The target was an SCP domain-containing protein from Bacteroidota.

Target sequence: MKLMKALRLLFILPLLLTACKDKEAFVQIKSSENLLYQEIRDYRNSQGLKGSFTHQFILVGEAQIYSYKMANGAVEPGTEGLAEHWLKLNEKWNFYNQAALILKSDLSAPSSVFNRILELPGADSVLLAEVNQCGVGIESDASGMNYVTILLAKADS

Starting nanobody, numbered sequentially along the chain: QVQLQESGGGLVQPGGSLRLSCAASGSTFSDLVMGWYRQAPGKQREQVATITSGGSTVYADSVKGRFTISRDNAKNTVYLQMNSLKPEDTAVYYCNAYPSTKYAIFPSSWGQGTQVTVSS

Predicted structure:
Amino acid sequence: MKLMKALRLLFILPLLLTACKDKEAFVQIKSSENLLYQEIRDYRNSQGLKGSFTHQFILVGEAQIYSYKMANGAVEPGTEGLAEHWLKLNEKWNFYNQAALILKSDLSAPSSVFNRILELPGADSVLLAEVNQCGVGIESDASGMNYVTILLAKADS
Amino acid sequence: QVQLQESGGGLVQPGGSLRLSCAASGSTFSDLVMGWYRQAPGKQREQVATITSGGSTVYADSVKGRFTISRDNAKNTVYLQMNSLKPEDTAVYYCNAYPSTKYAIFPSSWGQGTQVTVSS
């Protein structure tokens, strides 16, 4: 019966739409998200990158939305869906040099997450990119799996 | 390391068309996400169009319906077909490219740019 599948999609779609995490006024940075940003900032500093590196509310909001979509099955875990998110941001903001990291794991401690990210092939080239803006979004699914999105970009100001 | 070379810019009258090309070398082209940005004098750089390695495309609202991005993986080349050009499309157009894996978007490489001027 096709009705049961349509009913499941209907319930999932309204829940995802009511998240409203794409609105700037509702962005709340979680402690874990800010701590992971600080791990990245401190790593960049330790590698000699002392310039501006802001945990930008606009990028945080978008990273949270993307992690929420992954946690709820609206997108497959990974970077494939990020191009459209970057274009949406750039309707109003002028980000470039975009880079990103995605992690799906059962790790929750920010330092443990950061250490896992450092072990990914090529992680240094992303973490040390020529950027000055960062946004971290972390969401969990019902099984306790965590979905981490790290957005990095440069903005002229 | 990806090297990018744009071509196809020039002077065109309003309502005219141009096709930009960007040839990529020095890396595996099939894994690249490629796009076009533009920057007009005194303005910030803005995203125009992006095409994923799988061929999915996104466009800025200001160019939807007028511009088309496409790629030819056999030639390691991305194209921007620009139709119904307006004076506000006048800018330097930059190709960019970055590798994408399931877990990462790696830093972009940039071309040197090609000038497009729309003027009567």

All structures and effects on binding described here came from computer prediction, and none was measured.

K102G+Y103F, in the binder's CDR3, was predicted to weaken binding. Both positions kept their backbone hydrogen bonds, to target T79 and I102 respectively. However, Y103 had also rested against target L120 and P121 and hydrogen-bonded to the P121 backbone, whereas phenylalanine, which lacks the hydroxyl, leaned on I102 instead. Those losses or the flexibility of glycine may have contributed, and the starting sequence remained the working design.

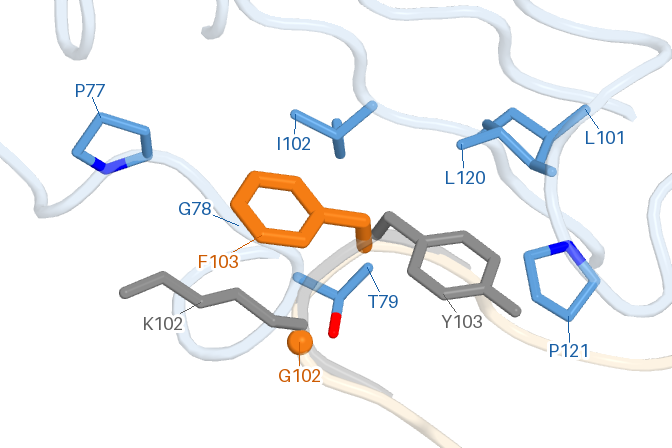
Y103F and K102G near target T79, I102, L120 and P121, with old side chains gray, new ones orange and target residues blue. The close-ups each come from a single predicted structure, whose polar contacts are dashed; only those that persist from model to model count as bonds in the text.

V33A+Y59W was expected to enhance affinity and became the working design. Position 33, in CDR1, had no stable contact before or after, and position 59, in CDR2, only grazed target L87 with either ring. A hydrogen bond appeared between binder T52 and target E80, suggesting an indirect effect that could not be assigned to either swap.

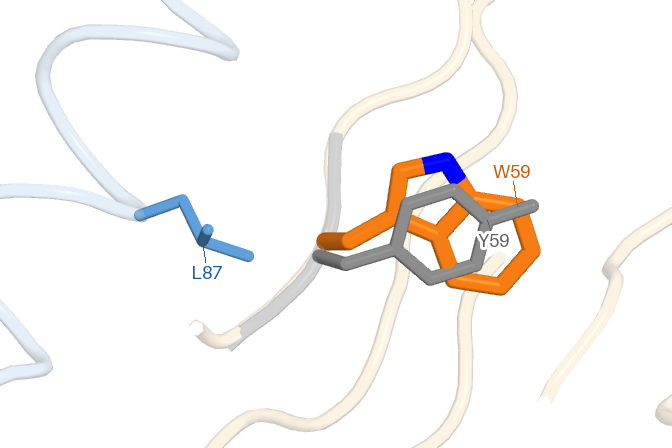
Y59W beside target L87.

With S56R+I105M, predicted binding weakened sharply. In CDR2, position 56 traded a hydrogen bond to target E80 for a salt bridge with E84. In CDR3, I105 had nestled among target T79, L82, A99 and A100; methionine kept the backbone bond to A100 but lay against only W86 and A100. A flexible chain may have filled this largely nonpolar site less well than branched isoleucine.

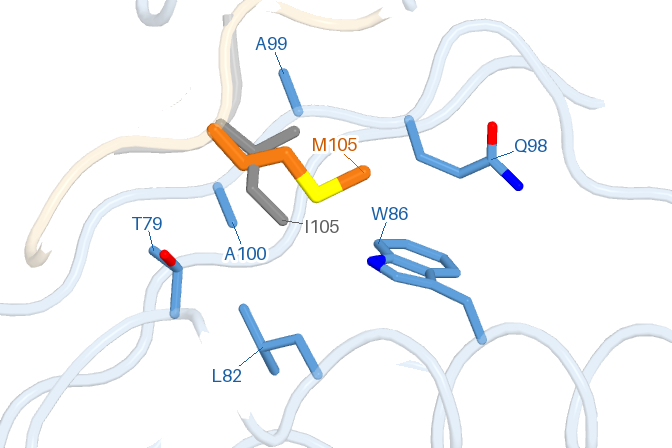
I105M among target T79, L82, W86, A99 and A100.

A104G+P107L was expected to reduce affinity greatly. Binder A104 had lightly touched target T79, A100, L101 and V126, while P107 sat against S125 and A129. The mutant could not be placed reliably, so its contacts were unknown. Both swaps allowed more backbone freedom and may have loosened CDR3.

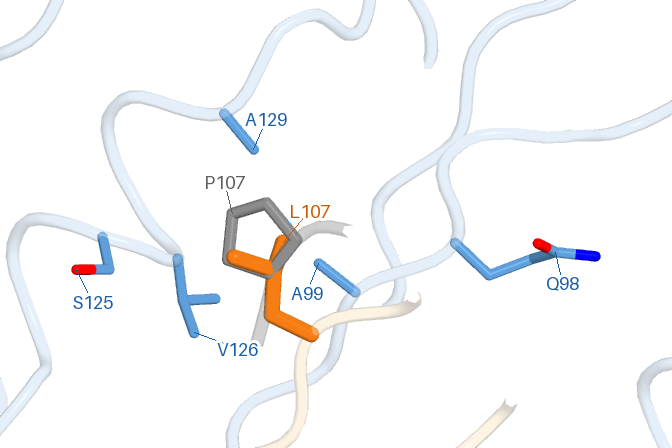
P107L near target S125, V126 and A129.

F106W+P107A was likewise predicted to weaken binding severely, and gave no dependable complex. Binder F106 had lain against target G122 and V126. The larger tryptophan may have been hard to accommodate, or the loop may have needed its proline.

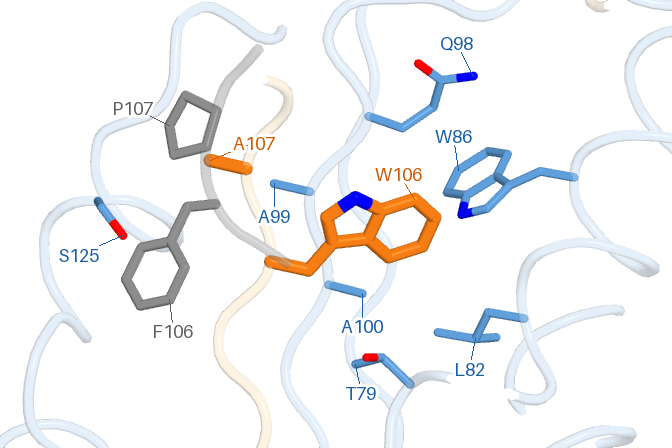
F106W and P107A with target W86, Q98, A99 and S125.

For W59Y+A104G+P107V, a large drop in affinity was expected. Again the binding geometry was uncertain. Position 59 had only skimmed target L87, so suspicion fell more naturally on the two CDR3 swaps. Leucine, alanine and valine had now each fared badly in place of binder P107, although always alongside other changes.

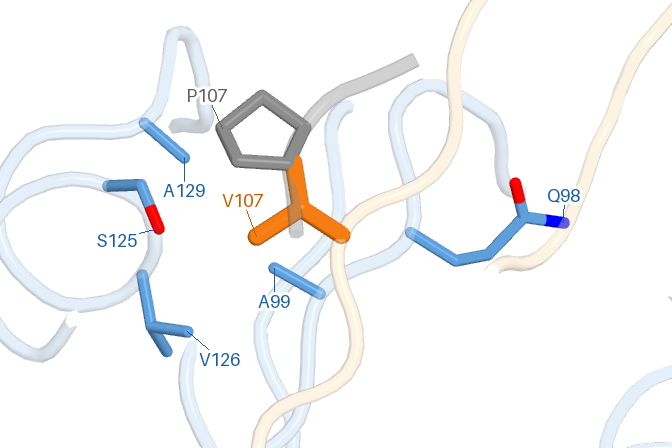
P107V near target A99, S125, V126 and A129.

T52H+T101N was predicted to weaken binding substantially. Binder N101 preserved the backbone hydrogen bond to target T79, but H52 gave up the bond to E80 and merely brushed A83 and L87. The binder's framework also lost contacts, from Y37 to target Q98, Q44 to N94 and Q47 to L87. A bulky ring at 52 may have disturbed how the nanobody sat against the target helix.

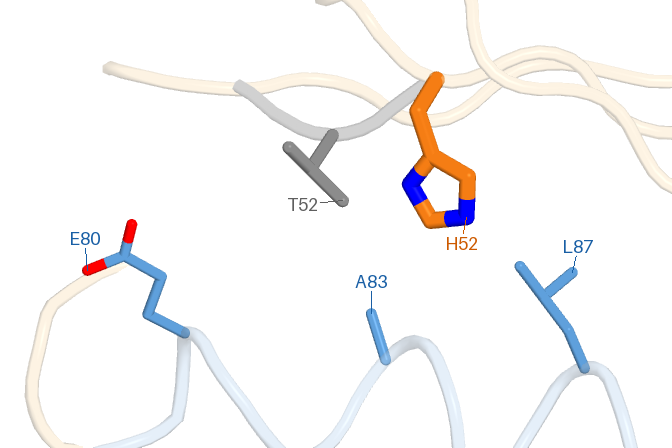
T52H beside target E80, A83 and L87.

The CDR3 pair T101I+S108Y was expected to reduce affinity. Binder I101 retained the backbone bond to target T79. Where S108 had hardly reached target N97, tyrosine pressed against N97 and Q98 and hydrogen-bonded to Q98. Binder Y37 also gained a bond to the target F95 backbone. These added contacts did not explain the decline.

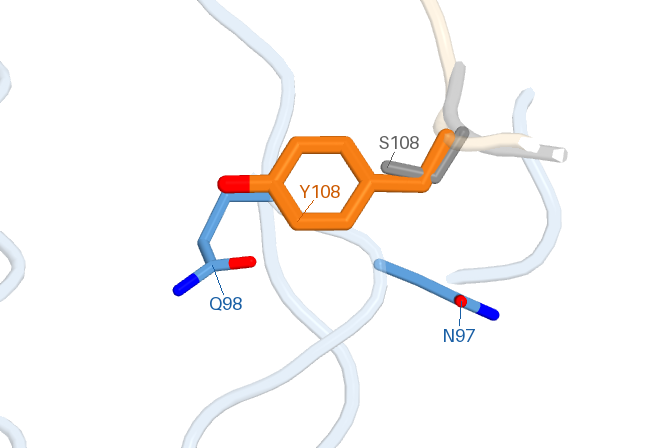
S108Y beside target N97 and Q98.

Weaker binding was also predicted for S56G+A104I. The larger side chain at binder position 104 made fuller contact with target L101 and G122. Glycine at 56, however, lost the hydrogen bond to target E80, while binder T52 lost its own bond to E80 and V58 came away from A83. Any benefit in CDR3 may have been outweighed in CDR2.

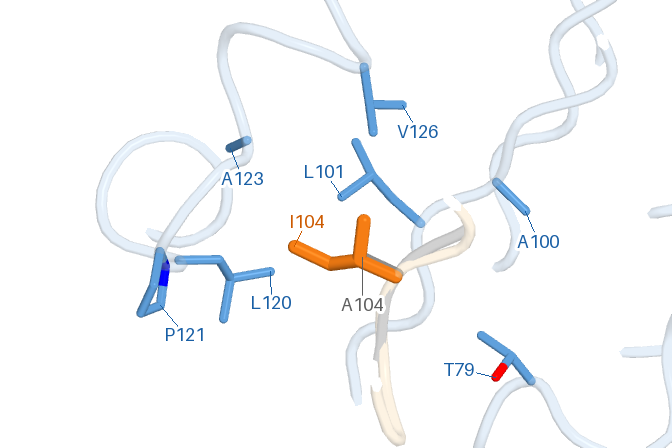
A104I among target T79, L101, P121 and V126.

W59Y+K102P+F106P was expected to reduce affinity markedly. Binder position 59 still grazed target L87, and P102 kept the backbone bond to T79. P106 replaced the phenylalanine's packing on target G122 and V126 with glancing contacts, and neighbouring I105 lost its packing against A99 and A100. Two extra prolines may have bent CDR3 away from a close fit.

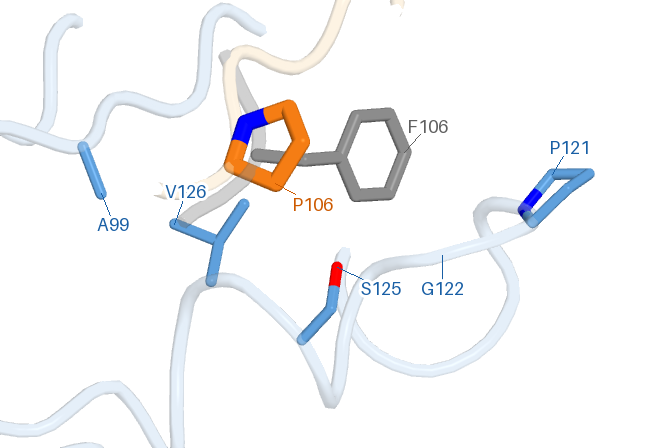
F106P near target A99, G122, S125 and V126.

D31S+W59Y+Y98P was predicted to strengthen binding, and all three swaps entered the working design. Neither S31 in CDR1 nor the restored Y59 made stable contact, and P98 in CDR3 only brushed target Q98, where tyrosine had made no lasting contact. Elsewhere, binder L32 settled against target T79 and E80 and Y37 bonded to the F95 backbone, while Q44 and Q47 lost contacts with N94, L87 and N90. The gain probably reflected loop shape or seating, with no single swap isolated.

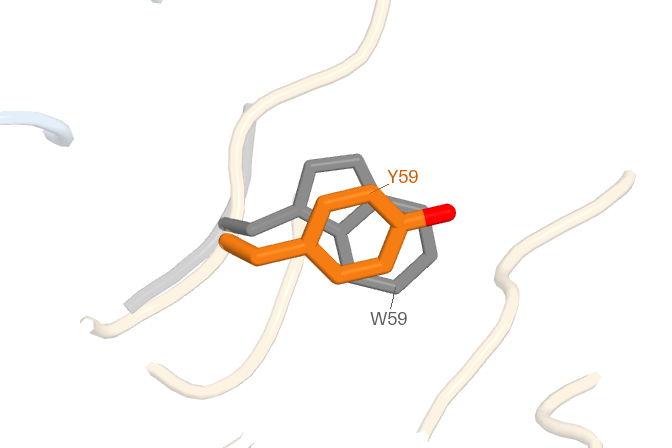
W59Y with the old binder laid onto the new pose and no target residue close enough to be drawn.

T50F+A104D brought a steep fall in expected affinity, with no reliable placement on the target. In CDR2, T50 had touched target L87 and hydrogen-bonded to N90, a bond the phenylalanine side chain could not make. Aspartate at 104 introduced a charge where alanine had faced the nonpolar target residues A100, L101 and V126. Either could plausibly have been costly.

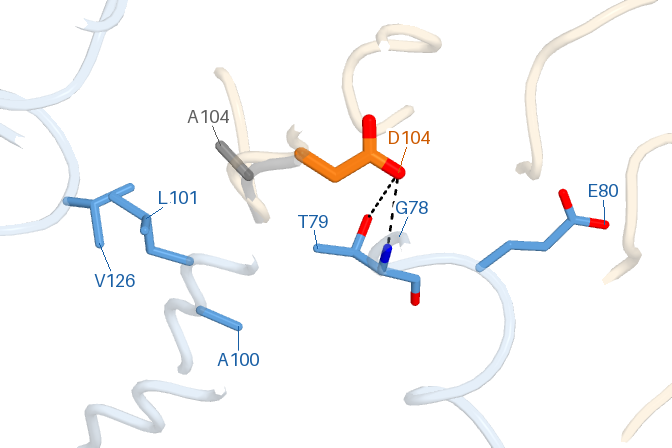
A104D near target T79, A100, L101 and V126.

V58K+K102P+Y103F was predicted to weaken binding greatly. Binder V58, in CDR2, had rested on target L87 and E91, K102 had bonded through its backbone to T79, and Y103 now lay against G78 and I102 while keeping its backbone bond to I102. All three sites changed together and no trustworthy complex emerged, leaving the cause open.

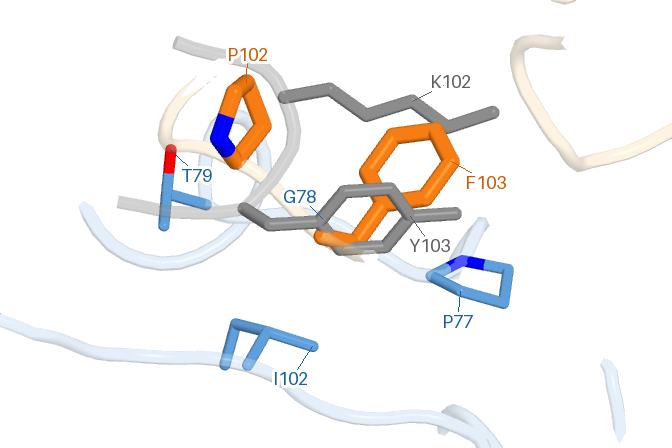
Y103F and K102P near target G78, T79 and I102.

T52P+K102R+Y103F was also expected to reduce affinity heavily, and its pose was unresolved. Arginine preserved the charge at binder position 102, but the tyrosine hydroxyl at 103 was again removed. T52 had by now been lying against target A83 and L87, and proline there may have distorted CDR2.

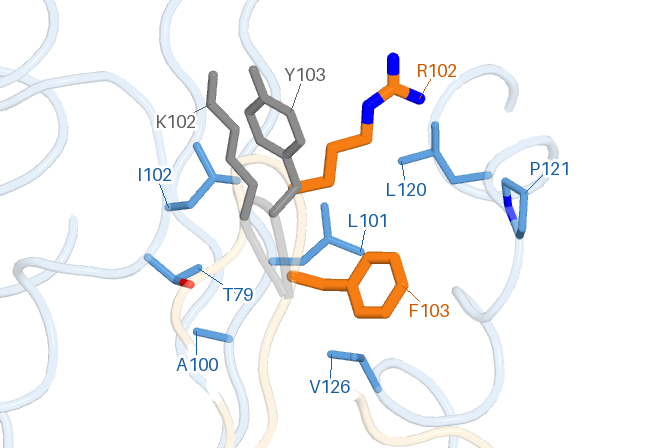
Y103F and K102R near target T79, I102, L120 and P121.

L32I+F106L was expected to enhance affinity and was carried forward as the working design. In CDR1, isoleucine shifted the contact from target T79 and E80 to L82 and A83, a more hydrophobic patch that probably suited it. In CDR3, leucine kept only S125 of the phenylalanine's target partners G122, S125 and V126. An aromatic ring at 106 was therefore dispensable in this setting, although which swap supplied the gain was unknown.

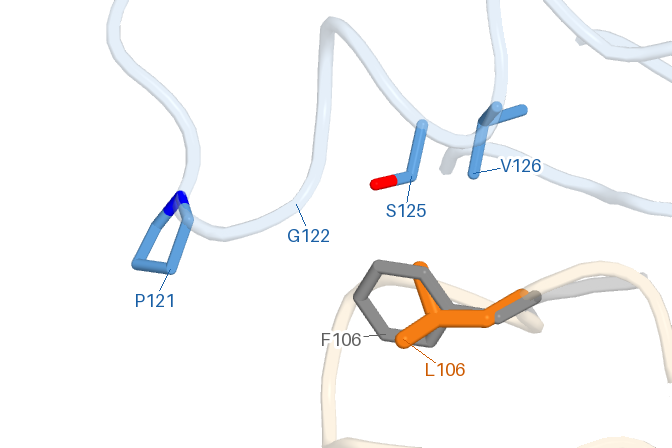
F106L near target G122, S125 and V126.

For V58K+Y103F, much weaker binding was predicted. Binder V58 had fitted against target L87, N90 and E91, but lysine kept only L87 and formed no salt bridge with E91. F103 lost the backbone bond to target I102 and made only faint contact with L101 and I102. The whole binder shifted, separating Y37 from target F95 and Y96 and breaking the bond from T50 to N90. The two sites may have helped hold the nanobody in register.

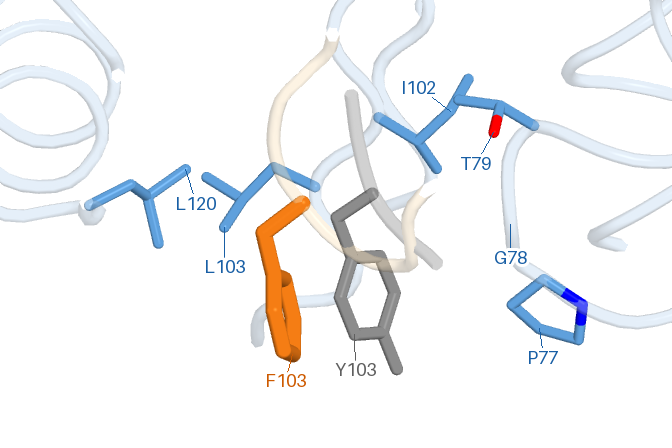
Y103F near target G78, T79 and I102.

S56G+V58M+I105P was expected to reduce affinity drastically and yielded no credible pose. Binder S56 had only grazed target L87, but V58 had sat firmly on that helix, and I105 had packed among T79, L82, W86 and A100 while bonding to the A100 backbone. Proline lacks the amide hydrogen used in such backbone pairing, making it a plausible cause, though not an isolated one.

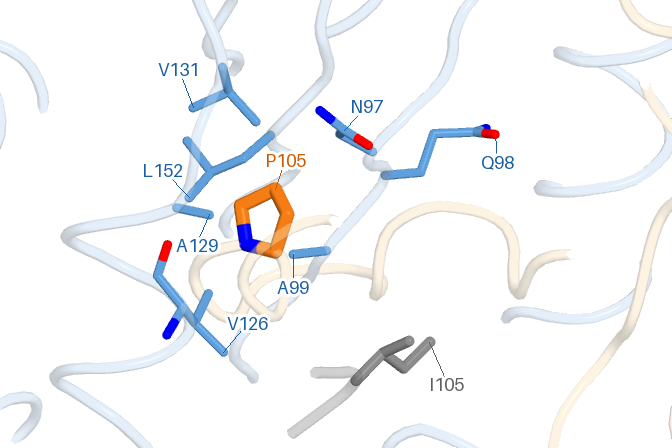
I105P near target Q98, A99, V126 and A129, with the mutant laid onto the earlier design's pose.

V58S+K102L+L106S was predicted to weaken binding considerably, again without a dependable complex. The serines removed hydrophobic bulk from the binder where V58 had met target L87, N90 and E91 and where L106 had met S125. Leucine at 102 could in principle have kept the backbone bond to target T79, but it removed a charge. The individual effects could not be separated.

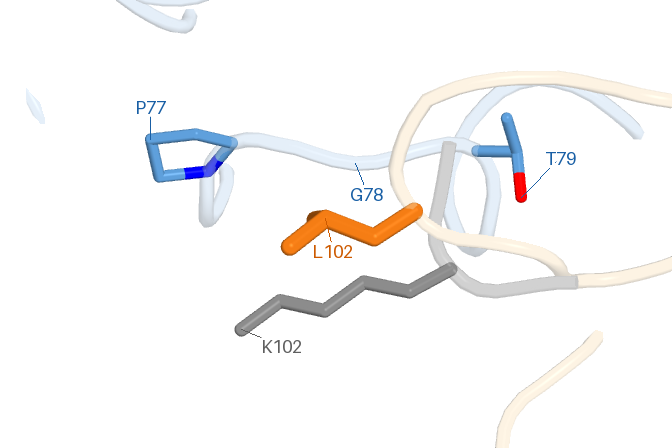
K102L beside target P77, G78 and T79.

The best design overall was the working design that followed L32I+F106L. It differed from the start by D31S+L32I+V33A+Y98P+F106L, had a confidently modelled interface and was predicted to bind far more strongly.

Its sequence: QVQLQESGGGLVQPGGSLRLSCAASGSTFSSIAMGWYRQAPGKQREQVATITSGGSTVYADSVKGRFTISRDNAKNTVYLQMNSLKPEDTAVYYCNAPPSTKYAILPSSWGQGTQVTVSS

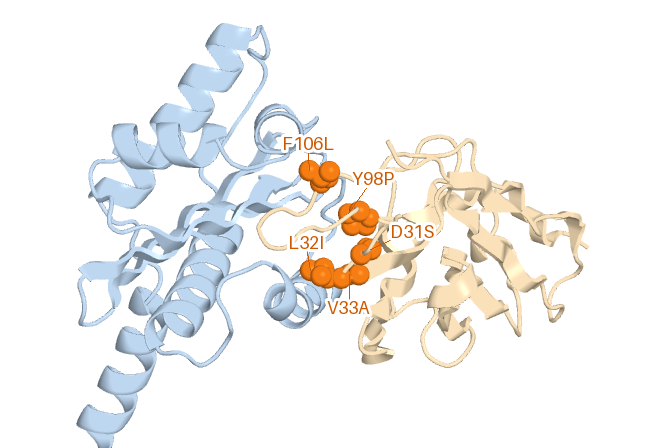
The whole final complex, with the target pale blue, the binder pale orange and side chains that differ from the start shown as orange spheres.

Taken together, the predictions favored a CDR3 anchored through its backbone, with binder T101 and K102 bonded to target T79, Y103 to I102 and I105 to A100. They favored tyrosine at 103, small alanine at 104, branched isoleucine at 105 against target L82 and W86, leucine or phenylalanine at 106, and proline at 107 beside target A129.

Along the target helix from L82 to E91, they favored compact binder side chains: I32 against L82 and A83, A33 against W86, T50 bonded to N90, and T52 and V58 against L87. The framework completed the interface, with aromatic Y37 and W110 on target Y96 and bonded to F95, N97 and Q98, and polar Q47 bonded to N90.

The predictions disfavored mutants with bulky rings at binder positions 50 or 52, glycine or a charge at 104, new prolines at 102, 105 or 106, or replacements of V58, Y103 or P107. Because swaps always came in combination, each of these preferences remained an inference, and extra contacts alone did not guarantee better predicted binding.